Biochemist: How does a binder grip a surface where flexible, charged side chains lie among hydrophobic ones? Burying a charge costs hydration, while a nonpolar group has to fit closely. That is the problem for a nanobody against SpoVG, a putative bacterial septation protein.

Target: MKITEVKVYPSREGGRLKAYATIVFENSFIVRDLKVIEGHKGLFVSMPSRRRKDGSFRDIVHPLNSETRKMIEDMIIQEYERAQSSGDFASLKEDNQ

Starting nanobody: QVQLVESGGGLVQAGGSLRLSCGASGTDDFIYAMGWYRQASGKQRELVASIAFDGDKFYADSVKGRFTISRDNAKNTVYLQMNSLKPEDTAVYYCKATLYYDYEHYEYWGQGTQVTVSS

Structural biologist: All structures here are computed, and every verdict on binding is a prediction from a modeled interface, not a measurement. Numbering runs sequentially along each chain, without an antibody scheme. Each step mutates the baseline, the best design so far.

Biochemist: What happens with S50R, in CDR2?

Structural biologist: A large predicted loss. Ser50 only grazes the target's Arg51, and the mutant has no reliably placed complex. Crowding or repulsion between arginines is plausible, but only a guess.

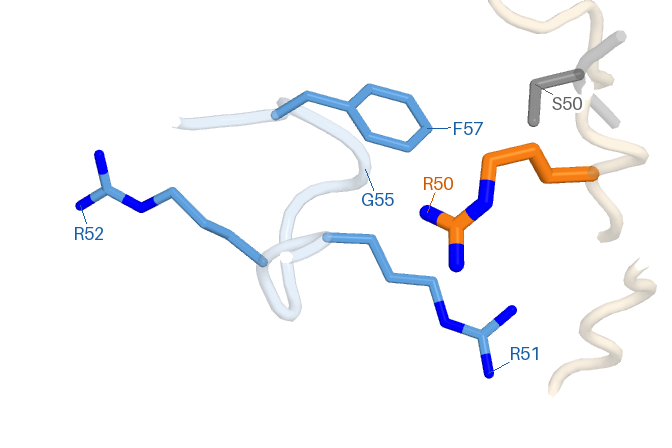
S50R with the target's Arg51, Arg52 and Phe57, showing the old side chain in gray, the new in orange and target residues in blue. Each close-up shows one of several predicted models, with close polar atoms joined by dashes; the discussion ignores those that don't recur across predictions.

Biochemist: And D28V, in CDR1?

Structural biologist: Predicted binding is about the same. Asp28 rests against the target's His40, whereas Val28 hydrogen-bonds to it through the backbone. The binder's Asp29 adds hydrogen bonds to the target's Arg16 and His40, to no net benefit. Asp28 stays.

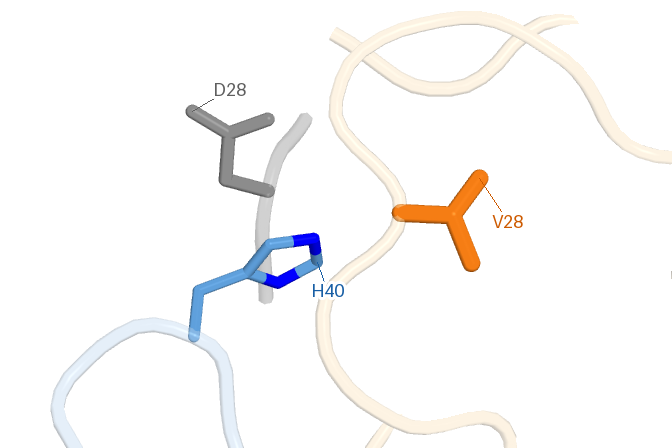
D28V with the target's His40.

Biochemist: What about Y32W, in the same loop?

Structural biologist: That is a predicted gain, and it becomes the baseline. Tyr32 lies against the target's Phe57; Trp32 keeps that contact and reaches Ser46 and Ser49. The broader indole probably covers surface that tyrosine leaves open.

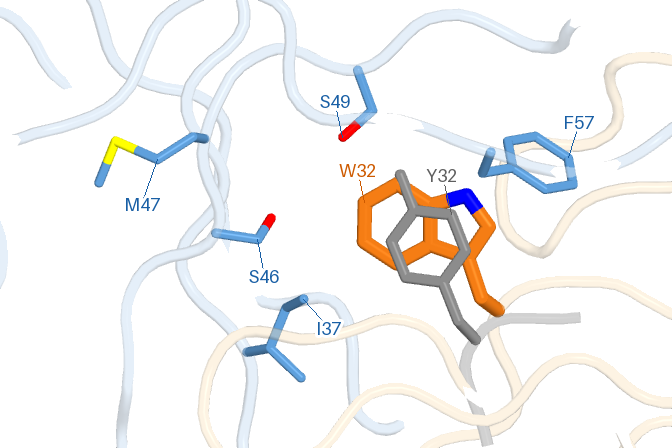
Y32W with the target's Ser46, Ser49 and Phe57.

Biochemist: Then W32E?

Structural biologist: Predicted binding is much weaker. Glu32 still meets the target's Phe57 but leaves both serines. New contacts from the binder's Thr98 and His105 do not compensate. A carboxylate likely pays to shed water here while covering less.

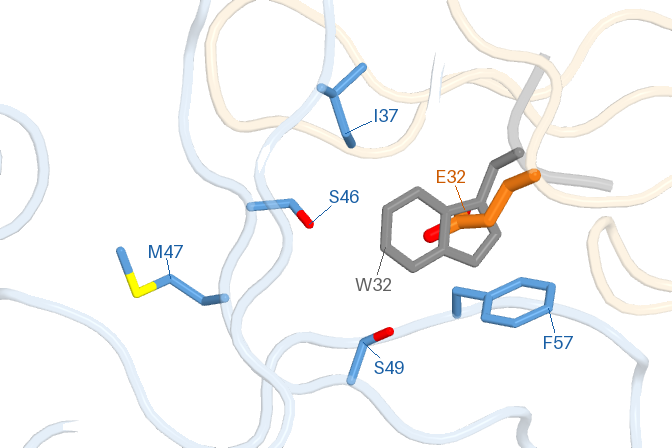
W32E with the target's Ser46, Ser49 and Phe57.

Biochemist: How does H105Y fare, in CDR3?

Structural biologist: Predicted binding is stronger, so Tyr105 joins Trp32 in the baseline. His105 touches the target's Phe57. Tyrosine also lies along Arg58 and Asp59, and hydrogen-bonds to Ser49 and Asp59. A longer ring with a polar tip seems to suit this mixed patch.

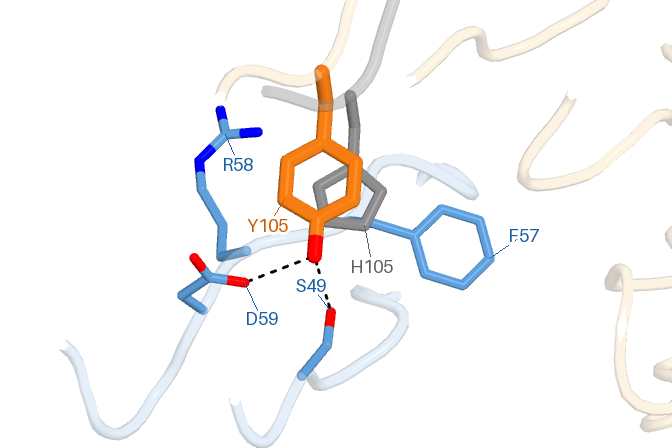
H105Y with the target's Ser49, Phe57, Arg58 and Asp59.

Biochemist: What does F30L do, in CDR1?

Structural biologist: It brings a predicted gain and is carried forward. Phe30 contacts the target's Arg16, Ile37 and Phe44, while Leu30 gives up Phe44. Leucine may fit more comfortably, but the contacts alone do not explain the improvement.

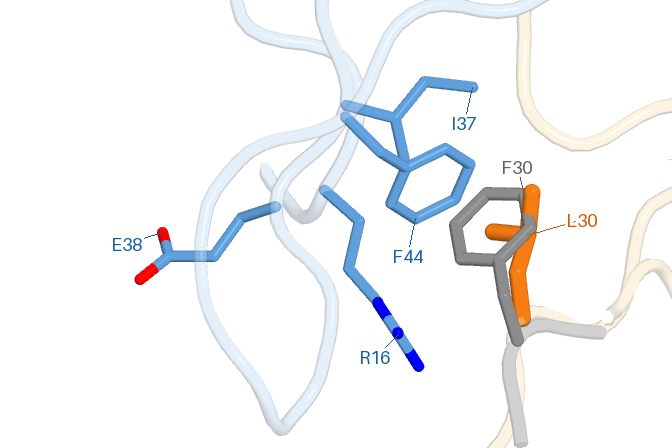
F30L with the target's Arg16, Ile37 and Phe44.

Biochemist: And W32M?

Structural biologist: The predicted loss is large. Where tryptophan spans the target's Ser46, Ser49 and Phe57, methionine holds no lasting contact. The binder's Leu30 also leaves Arg16, and its Lys96 and Tyr105 lose hydrogen bonds to the target's Gly55 and Ser49. The rigid ring may brace its neighbors, which a flexible hydrophobic chain cannot.

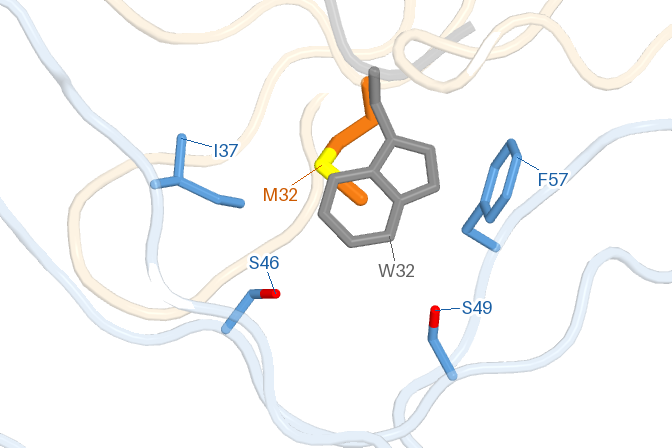
W32M with the target's Ser46, Ser49 and Phe57.

Biochemist: Does reversing a charge with D28R matter?

Structural biologist: Predicted binding hardly moves. In this baseline Asp28 touches the target's His40 and hydrogen-bonds to Arg16 through its own backbone. Arg28 does likewise, which suggests that charge matters little here. Asp28 remains.

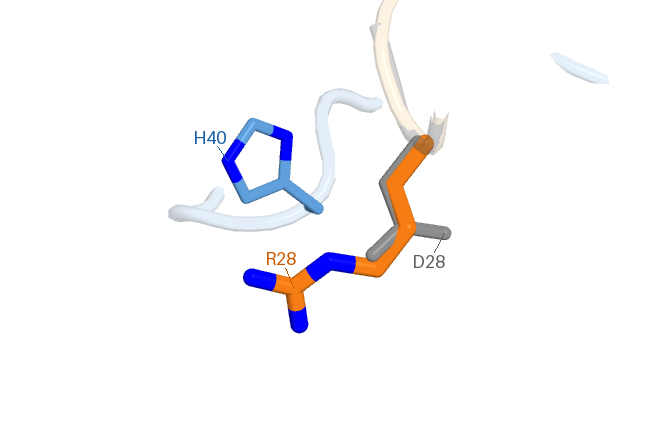
D28R with the target's His40.

Biochemist: What about S50E?

Structural biologist: There is no real predicted change, so Ser50 stays. Glu50 turns a glancing contact with the target's Arg51 into a salt bridge and touches Gly55 and Phe57. The cost of dehydrating the charges may cancel their attraction.

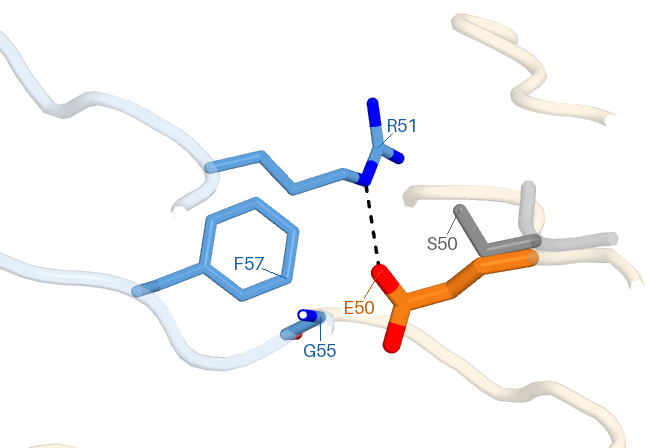
S50E with the target's Arg51, Gly55 and Phe57.

Biochemist: And E107D, in CDR3?

Structural biologist: Predicted binding is essentially unchanged. Either acid only brushes the target's Ser56, so shortening it probably costs little. The binder's Thr98 picks up the target's Phe57 without evident benefit, and Glu107 is kept.

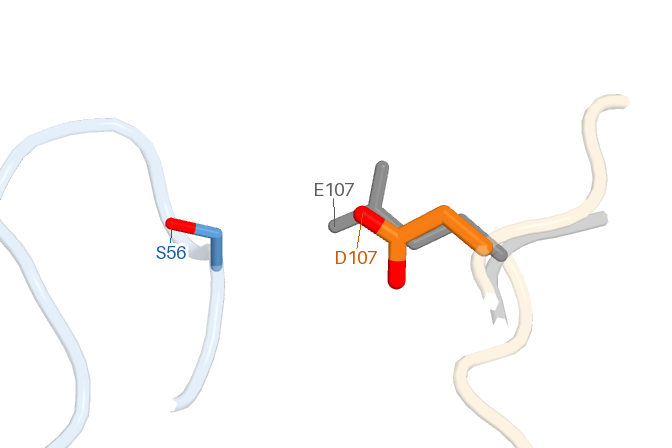
E107D with the target's Ser56.

Biochemist: How about L30Q?

Structural biologist: A predicted loss. Gln30 keeps the target's Ile37 but loses Arg16, and the binder's Tyr105 drops its hydrogen bond to Ser49. A polar amide is presumably a poorer partner than leucine for isoleucine and the hydrocarbon stem of arginine.

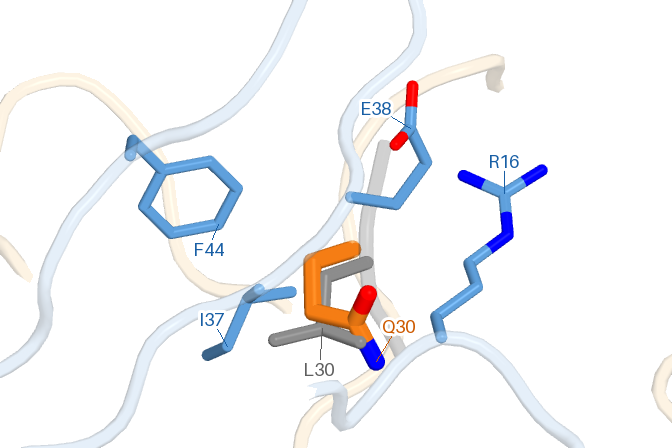
L30Q with the target's Arg16 and Ile37.

Biochemist: And L30P?

Structural biologist: Predicted binding weakens. Pro30 keeps the target's Ile37 and trades Arg16 for Gly39 and Phe44. The binder's Asp29 gains a hydrogen bond to His40, and its Trp32 reaches Ile37. Proline restricts the backbone, so these contacts may reflect a less favorable loop shape.

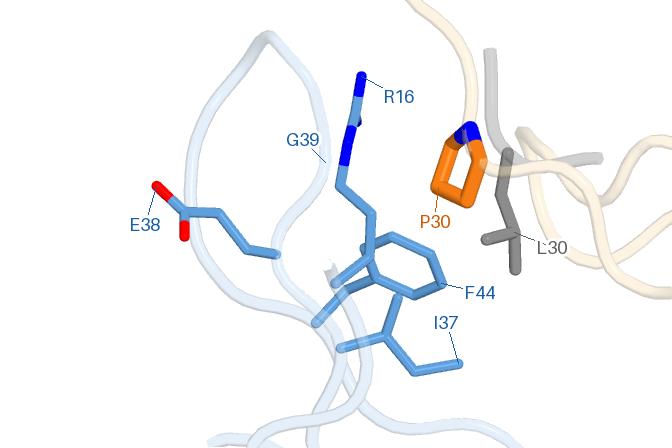
L30P with the target's Arg16, Ile37, Gly39 and Phe44.

Biochemist: What comes of D54L, in the binder's CDR2?

Structural biologist: It gives a predicted loss. The binder's Asp54 sits against the target's Lys35. Leucine keeps that contact and adds Leu17, while the binder's Tyr103 gains a hydrogen bond to Glu73. Losing a negative charge near lysine may outweigh both, although no salt bridge is modeled there.

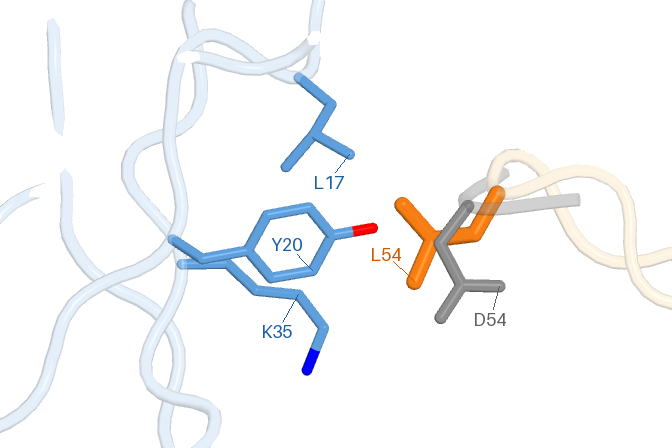
D54L with the target's Leu17 and Lys35.

Biochemist: And F58D, in the same loop?

Structural biologist: Weaker predicted binding. Both Phe58 and Asp58 contact the target's Arg51, and in the mutant the binder's Ser50 and Asp56 backbone hydrogen-bond to it too. An aromatic face against arginine, perhaps a cation–π interaction, appears to be worth more than an opposite charge.

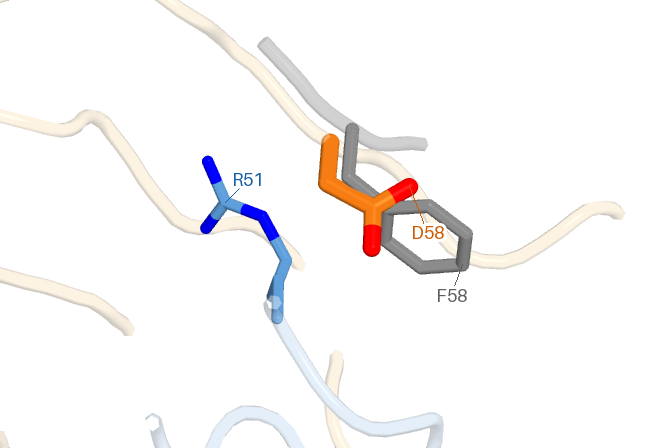
F58D with the target's Arg51.

Biochemist: What does D28Q do?

Structural biologist: It is neutral in the predictions and is not kept. Gln28 preserves the contact with the target's His40 and the backbone hydrogen bond to Arg16. As with valine and arginine, the side chain seems to matter little.

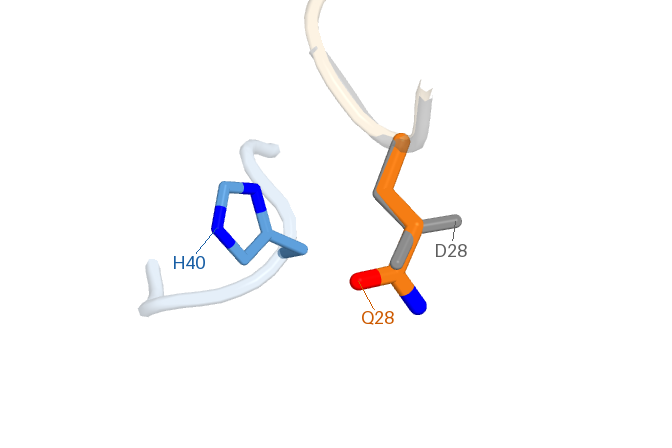
D28Q with the target's His40.

Biochemist: How does W32F compare?

Structural biologist: Predicted binding is weaker, though by less than with glutamate or methionine. Phe32 retains the target's Phe57 but misses Ser46 and Ser49, and the binder's Tyr105 loses its hydrogen bond to Ser49. A ring apparently helps, and tryptophan's breadth helps further.

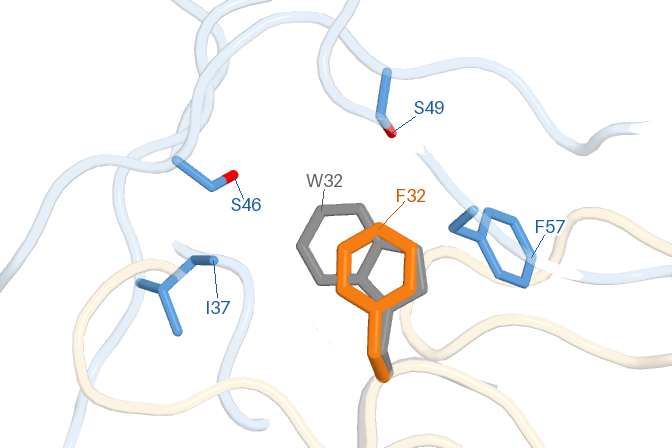
W32F with the target's Ser46, Ser49 and Phe57.

Biochemist: And F58M?

Structural biologist: A predicted loss. Met58 keeps the target's Arg51 and adds Lys53, and the binder's Asp56 backbone hydrogen-bonds to Arg51. However, its Lys96 and Tyr105 lose their bonds to the target's Gly55 and Ser49. Together with the aspartate result, this suggests that the ring itself matters.

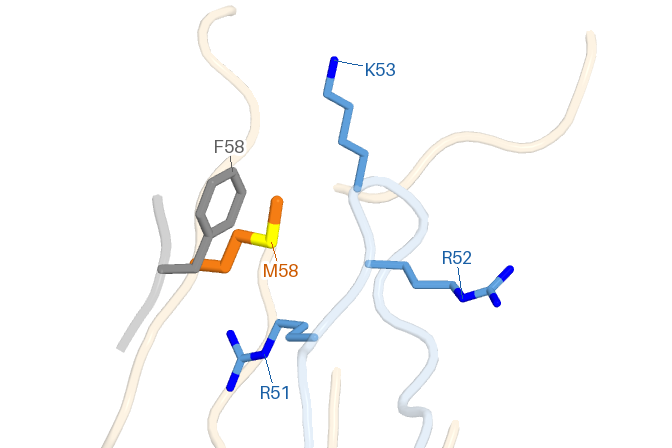
F58M with the target's Arg51 and Lys53.

Biochemist: What about Y105L?

Structural biologist: Predicted binding falls sharply. Leu105 retains only the target's Phe57, giving up contact with Arg58 and the hydrogen bonds to Ser49 and Asp59. A new bond from the binder's Tyr103 to Glu73 does not rescue it. Leucine presumably lacks both the reach and the hydroxyl this patch rewards.

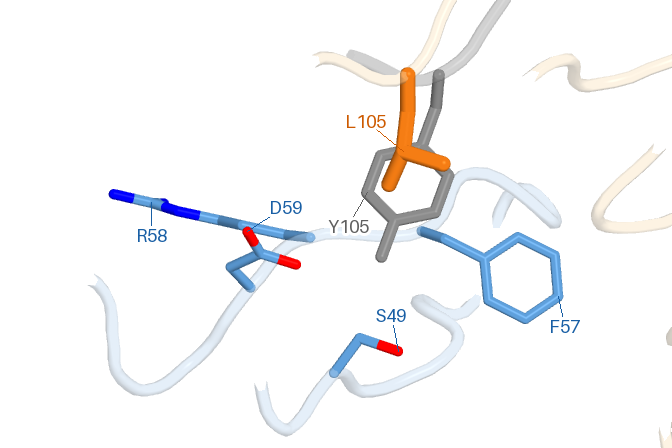
Y105L with the target's Ser49, Phe57, Arg58 and Asp59.

Biochemist: Which design comes out best?

Structural biologist: The one carrying Y32W, H105Y and F30L. Its predicted binding is much stronger than the starting nanobody's, and its interface is modeled with confidence.

Final nanobody: QVQLVESGGGLVQAGGSLRLSCGASGTDDLIWAMGWYRQASGKQRELVASIAFDGDKFYADSVKGRFTISRDNAKNTVYLQMNSLKPEDTAVYYCKATLYYDYEYYEYWGQGTQVTVSS

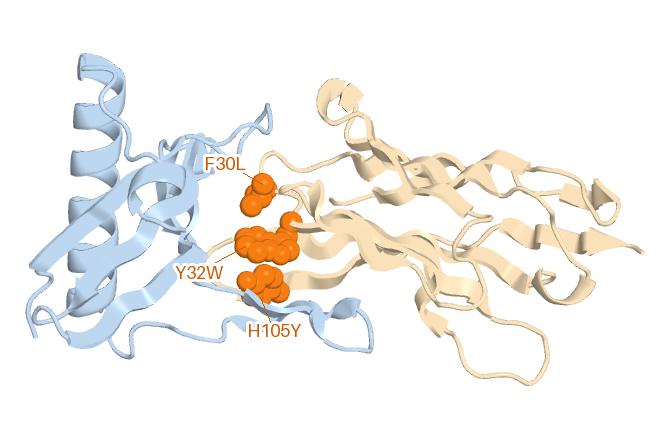
The whole final complex, with the target pale blue, the binder pale orange and side chains that differ from the start as orange spheres.

Biochemist: So what does this target want from a binder?

Structural biologist: The predictions favor large aromatics around the target's Phe57: tryptophan at binder position 32, extending to Ser46 and Ser49, and tyrosine at 105, hydrogen-bonding to Ser49 and Asp59. They also favor leucine at 30 against the target's Arg16 and Ile37, phenylalanine at 58 against Arg51, and aspartate over leucine at 54 beside Lys35.

The binder's Ala33, Phe53, Tyr100 and Tyr103 add contacts, and its Tyr37 and Lys96 hydrogen-bond to the target's backbone, but their preferences are untested. Position 28 is tolerant, and 107 accepts either acid.

The predictions argue against smaller side chains at 32 and 105, glutamine or proline at 30, aspartate or methionine at 58, and arginine at 50. An extra contact, even a salt bridge, need not bring a predicted gain.